The starting design is a nanobody (VHH) that sits with its CDR3 loop alongside a strand of its target, an SHSP domain-containing protein from Agaricomycetidae. All structures and outcomes here are computational predictions, and none has been tested experimentally.

Target sequence: MQVVTLPYKHTLDVDLPSEIRPEMVTISAKKGDRLDIVADAWHKENDCHYEWQIRFPPHDIDMSSVHAKVTEGHLTIDVQRRRSTR

Starting nanobody: EVQLVESGGGLVQPGGSLRLSCAASGFTISSYIMSWVRQAPGKGLEWIGRIYSGGGLYYNPSLQSLVTISRDNSKNTLYLQMNSLRAEDTATYYCARHTDSPLVLLYWGQGTTVTVSS

Computed backbone of the complex, before any changes:
């Protein structure tokens, strides 16, 4: 997983394993400015479970802005950064 | 404030059926993509299915014959009907609201626990 940080956003890039279809990917916004990315193959082999986690600094991001897409086995996640008073 | 509260979990015998409810507040359920997700003890998350704002349904293919998602917009409530339950269906079941991206679950309920045991 690669992370590119820009002044106004973070971009996360993940190359998905070939057995993972786009619908098998779930991205969860969790308390504490954390994103959990889970790719789970539904044909049920436990060794087809992949998980990535990233935590952002407090107040750095707008969790409601998280947007993700999968194109040709490549997952892209964009997260807007807050204009903090800090 | 966005809130999701799951209910209807409990102990059920194998072969039984159960309907879970997810009461939503702070938003209109028909305006968002909503999902059911489960997590068995010691396992990762398993996505069950989603309902789009227009009412379109999309299911995990390995669960499609066992589950039905529906909603009642007048009660702002999402439902999960489960049939022919087996021990492997023992899990905590969550409802979640997506962002405008169908891959991203932003708000989660606290979950309701279903135990399938003889």

Residues are numbered sequentially along each chain, not by an antibody scheme. In CDR3, L103 forms a main-chain hydrogen bond with target I27, and L105 pairs in the same way with target I27 and A29. Between them, V104 rests against target I27, V66 and A68. Binder T99 and S101 hydrogen-bond to the backbone of target V66 and A68, respectively, while binder L106 meets the target's helical M63 and S64. From the framework, W47, N60 and P61 gather around target W42, and W108 lies against target S28. Each round makes replacements in the working design, the best nanobody so far.

Round 1 combines S101G with V104K and ranks far lower than the starting design. The variant cannot be placed reliably on the target, so its contacts are unknown. Lysine brings a charge to where valine lay among the target's nonpolar I27, V66 and A68, and glycine may loosen the loop. Either could be responsible.

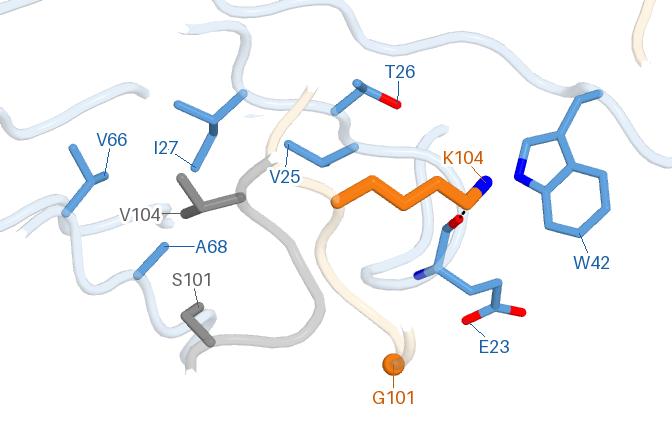
V104K and S101G near target I27, V66 and A68, with old side chains in gray, new ones in orange and target residues in blue. Only one of the repeated predictions is pictured each time, with dashes for its possible hydrogen bonds; the text goes by what most predictions agree on, which may be fewer bonds.

In round 2, L103W and V104M make the modelled interaction weaker. The original leucine lies against target A68 and K69, and the variant has no dependable pose to compare with it. Both new side chains are hydrophobic but larger, which suggests that nonpolar character alone is not enough for this stretch.

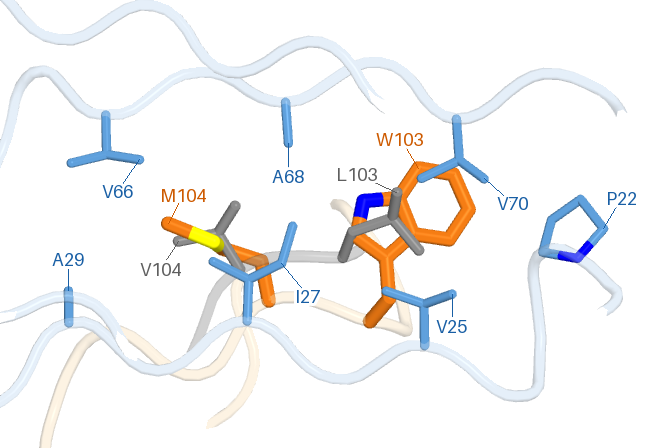
L103W and V104M, shown with target V25, I27, V66 and A68.

Round 3 tries T99V, L103I and V104T, and scores far below the working design. No trustworthy arrangement emerges. Valine removes the hydroxyl with which binder T99 reaches the backbone of target V66, while threonine puts a hydroxyl into the nonpolar contact at binder position 104. Since sizes hardly change, misplaced polarity is a plausible cause.

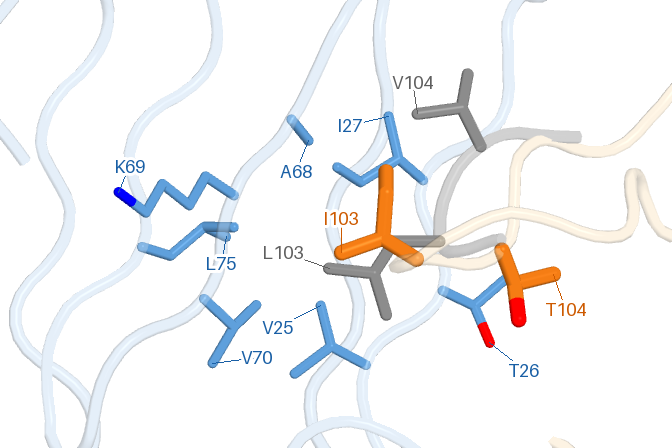
L103I and V104T beside target I27, A68 and K69.

With T99H and S101L, round 4 ranks lower. Both original residues are small and hydrogen-bond to the target backbone, at V66 and A68. Bulkier side chains without a hydroxyl may fit this close approach poorly, although the variant's position is too uncertain to confirm it.

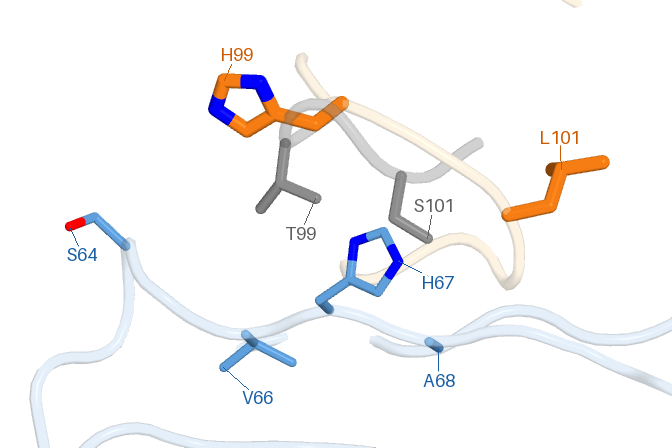
S101L and T99H, overlaid on the working design's pose near target S64, V66, H67 and A68.

Round 5 pairs H98G with S101D, and the modelled interaction weakens. Binder H98 has no lasting contact with the target, whereas S101 touches target H67 and bonds to A68. The variant finds no clear placement. Added flexibility from glycine or the new charge could be the cause, and this pair does not separate them.

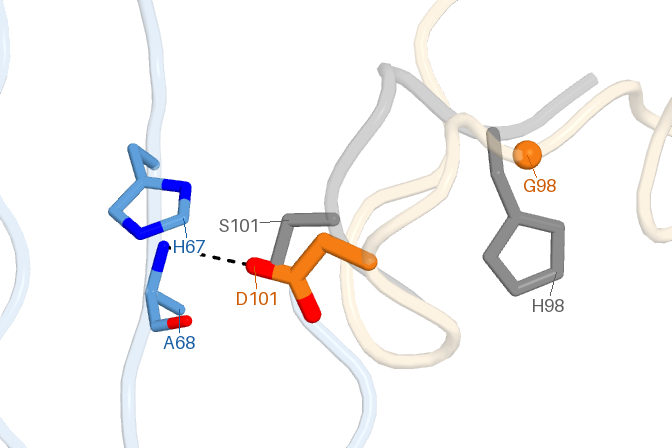
S101D and H98G with target H67 and A68.

T99S, D100N and V104L, in round 6, score below the working design. These are conservative replacements, yet the docking becomes uncertain. Serine retains a hydroxyl and binder D100 only grazes target H67, so one reading is that leucine is too long for the space valine fills beside target I27.

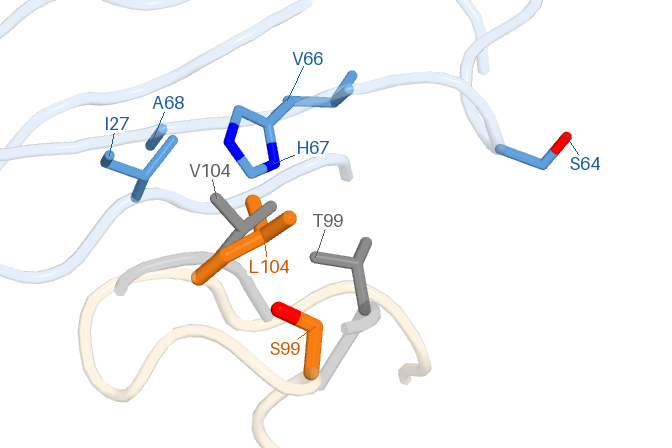
V104L and T99S among target I27, S64, V66 and A68.

Round 7 introduces S101Y, L103Q and V104W, and the modelled interaction gets much weaker. All three original residues contact target A68. Two large rings probably crowd that area, and glutamine makes a nonpolar contact polar, but no new contacts can be assigned with confidence.

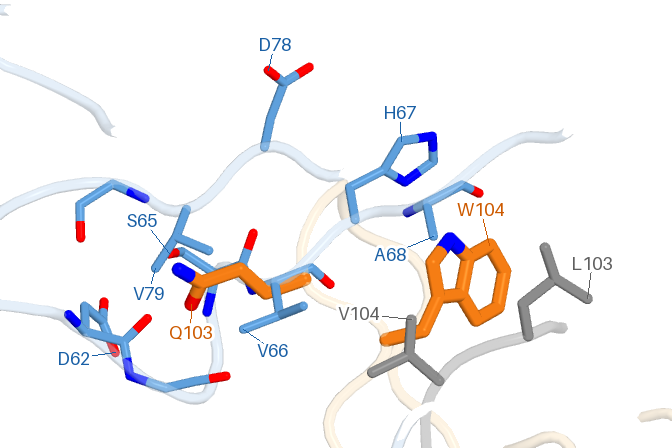
V104W and L103Q, superimposed on the working design's pose, with target M63, V66, A68 and V79.

The round 8 variant, carrying D100Y, S101T and L103W, ranks far lower. It has no settled position on the target. The loop segment that ran past target H67, A68 and K69 now holds two aromatic rings and an extra branch, perhaps more bulk than it can accommodate.

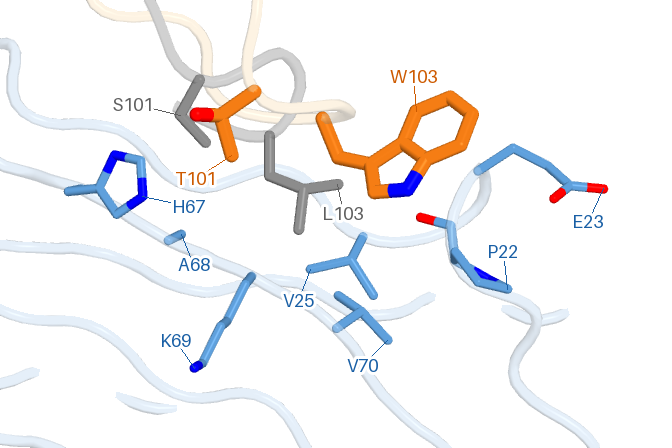
L103W and S101T near target V25, H67, A68 and K69.

In round 9, H98N, D100G and L103Y together score below the working design. Of the residues replaced, only L103 has substantial target contacts, and the variant's own are unresolved. Tyrosine may suit the surface at target A68 less well than leucine, or glycine may leave the loop too mobile.

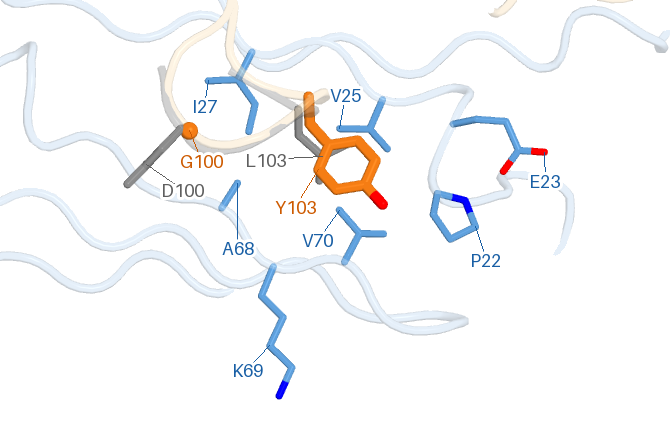
L103Y and D100G with target V25, I27, A68 and K69.

Round 10 joins Y59W in CDR2 to T99H and V104M, giving a much weaker modelled interaction. Binder Y59 makes no consistent target contact, while the other two positions supply the hydrogen bond to target V66 and the packing beside it. Disturbing those seems the likelier explanation, though there is no reliable pose to check.

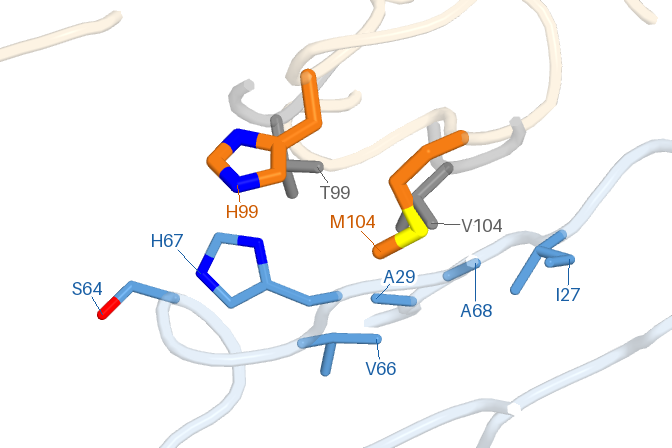
V104M and T99H beside target I27, S64, V66 and A68.

Y59L, L103V and L105I rank lower in round 11. The two original leucines provide the main-chain pairing with target I27 and A29. Valine and isoleucine generally favor strands, but branching next to the backbone may alter the local fit. The variant is not placed clearly, and an effect from CDR2 cannot be excluded.

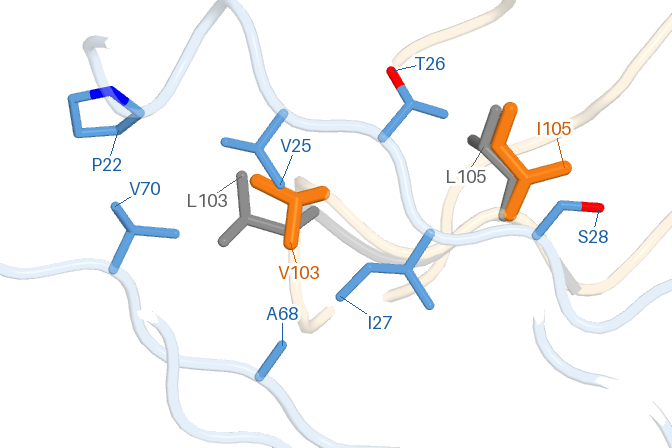
L103V and L105I along target V25, T26, I27 and S28.

Round 12 makes S101H, V104S and L106S, and scores far below the working design. The serines strip away most of the nonpolar surface that binder V104 offers to target I27 and V66, and that L106 offers to target M63. This loss could explain why the nanobody no longer docks in a defined way.

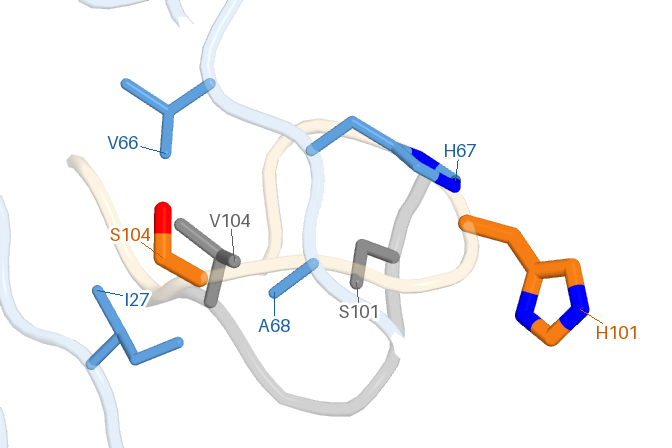
V104S and S101H, laid onto the working design's pose, with target I27, V66, H67 and A68.

With S101V, L105F and L106S in round 13, the modelled interaction again becomes far weaker. The binder loses a hydroxyl next to target A68 and a leucine against target M63, and gains a ring where L105 met target T26. Without a credible pose, their separate effects remain unknown.

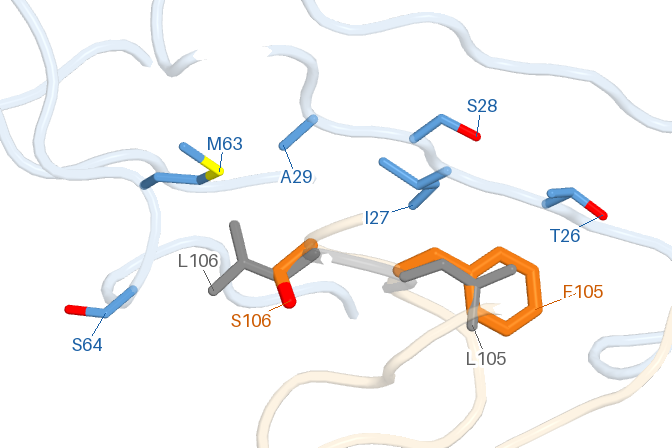
L105F and L106S near target T26, A29, M63 and S64.

Round 14, with G54S, L105R and L106D, ranks lower. Binder G54 has no regular target partner, but the two leucines cover target T26, M63 and S64. Charged groups are costly to shield from water and probably suit these contacts poorly, although their placement is undetermined.

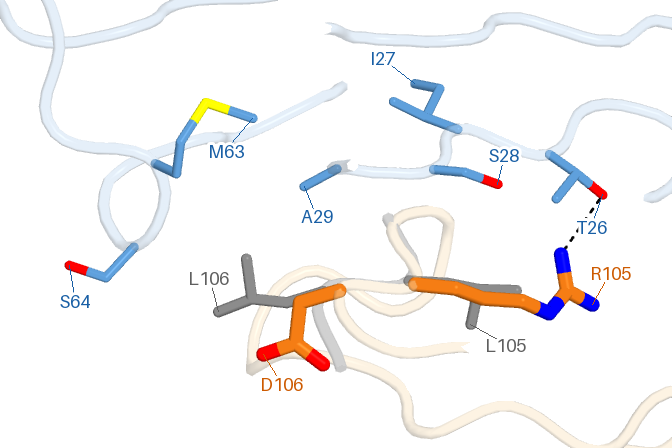
L105R and L106D with target T26, S28, M63 and S64.

In round 15, Y58T and L103I score about level with the working design. Isoleucine keeps the main-chain bond to target I27 and rests against V25, I27 and A68, where leucine touched A68 and K69. Binder position 58 loses a glancing contact with target E23, and T99 loses its bond to target V66. Isoleucine thus appears tolerated, which points toward the other replacements in round 3. The starting sequence remains the working design.

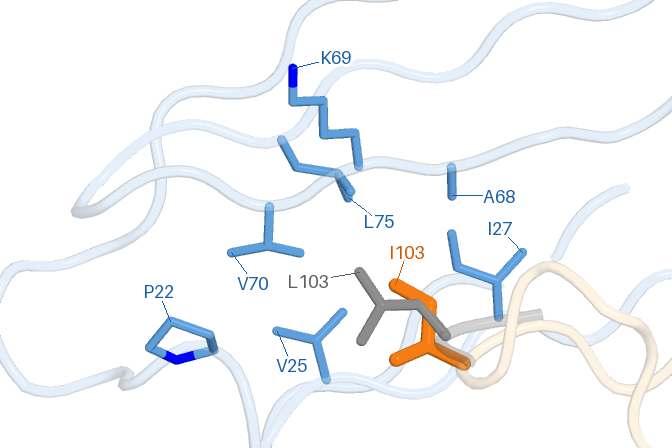
L103I among target V25, I27, A68 and K69.

Round 16 combines S101D with L105Y and ranks far higher. Both new residues keep the contacts of the old ones. D101 lies against target H67 and bonds to the backbone of A68, while Y105 covers target T26 and pairs with I27 and A29. Elsewhere, binder K43 gains a salt bridge to target D47, and binder L45 gains packing with target T26 and a backbone hydrogen bond to target D40. The T99 bond to target V66 disappears, as do the contacts of L103 with target K69 and L106 with target M63.

Aspartate may be a better hydrogen-bond acceptor here, and tyrosine may offer the strand a broader face, but neither can be credited alone. S101D also appeared in round 5, so the accompanying replacement evidently matters. Both replacements enter the working design.

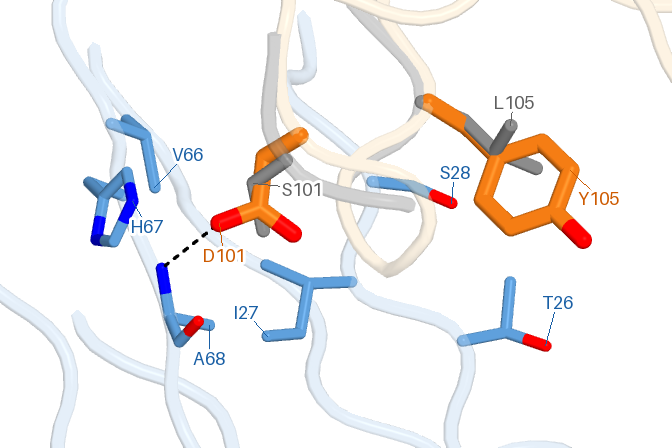
L105Y and S101D with target T26, I27, H67 and A68.

G56S, H98N and D100S make the modelled interaction stronger still in round 17. None of these positions touches the target consistently before or after, so their own contacts do not explain the gain. Binder T99 and L106 pick up packing against target S64, which could reflect a small adjustment of the loop. All three replacements are carried forward.

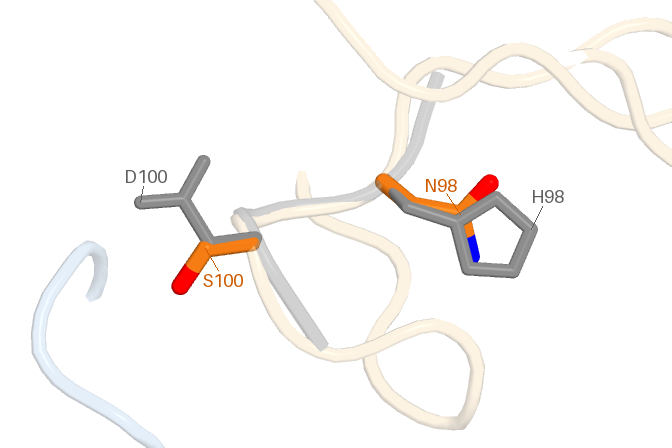
D100S and H98N, with no target residue close enough to be drawn.

Round 18 applies D101S, Y105P and L106D, and scores far below the updated working design. In that design D101 hydrogen-bonds to target H67 as well as to the A68 backbone, whereas the variant cannot be positioned with any certainty. Proline lacks the amide hydrogen used in strand pairing, and aspartate puts a charge where leucine met target M63. Either could add to any cost of restoring serine.

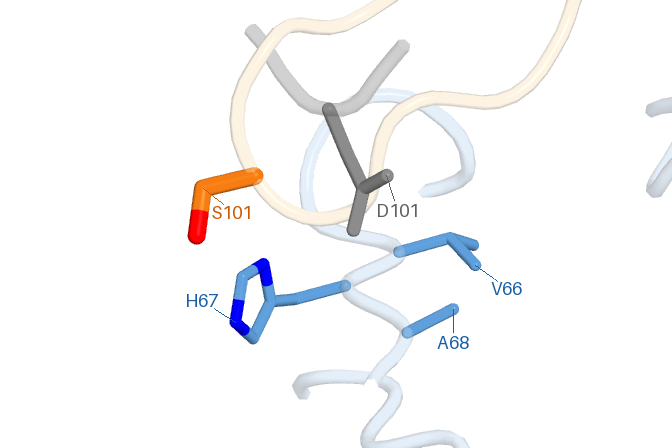
D101S, overlaid on the working design's pose beside target V66, H67 and A68.

In round 19, T99I and V104I rank far lower, and the working design is retained. Binder T99 sits against target S64, and V104 against target I27 and V66, but the isoleucines yield no dependable contacts. Even one extra carbon may be too much at position 104, though losing the small polar residue at 99 could matter as much.

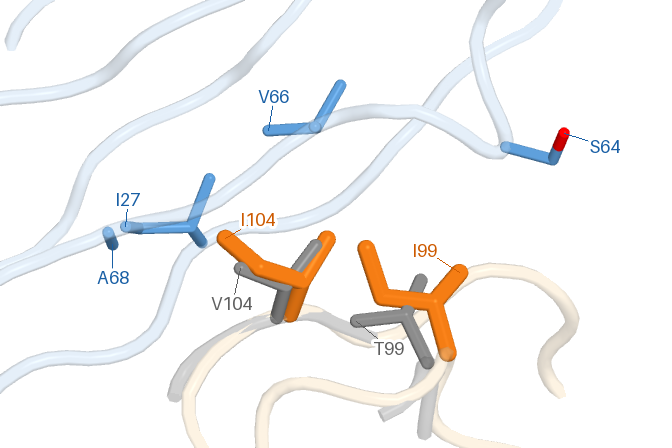
V104I and T99I near target I27, S64, V66 and A68.

The best design overall is the one from round 17, which carries G56S, H98N, D100S, S101D and L105Y. It ranks far higher than the start, and its interface is predicted with moderate confidence.

Final nanobody: EVQLVESGGGLVQPGGSLRLSCAASGFTISSYIMSWVRQAPGKGLEWIGRIYSGGSLYYNPSLQSLVTISRDNSKNTLYLQMNSLRAEDTATYYCARNTSDPLVYLYWGQGTTVTVSS

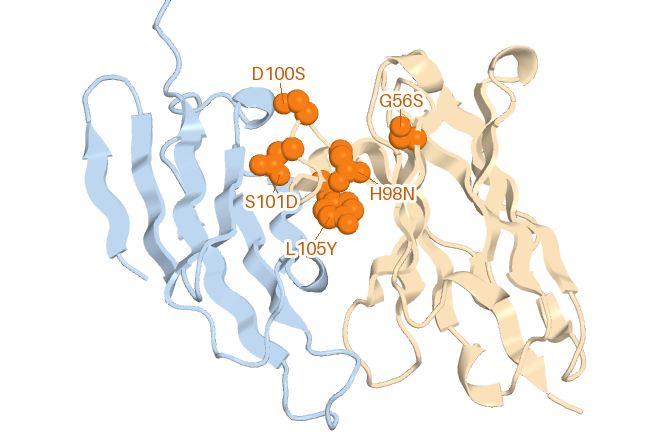
The whole final complex, with the target in pale blue, the binder in pale orange and the side chains that differ from the start as orange spheres.

Against this target, the predictions favor a CDR3 whose main chain, at positions 103 and 105, pairs with target I27 and A29. Leucine or isoleucine suits binder position 103, next to target A68. Valine is preferred at 104, against target I27 and V66, and every variant that changes it ranks lower, although none changes it alone. The largest gain comes jointly from aspartate at 101, facing target H67 and A68, and tyrosine at 105, over target T26. Binder L106 supplies a nonpolar side chain at target M63 and S64, with the small T99 also meeting S64.

The framework completes the modelled interface. Binder L45, E46, W47 and N60 surround target W42, L45 also reaches target T26 and D40, and W108 lies against target T26 while hydrogen-bonding to S28. Because all replacements come in groups, the liabilities are inferred. The predictions favor avoiding larger or polar side chains at binder position 104, aromatic rings at 103, proline at 105, serine or aspartate at 106, and bulky or nonpolar residues at 99.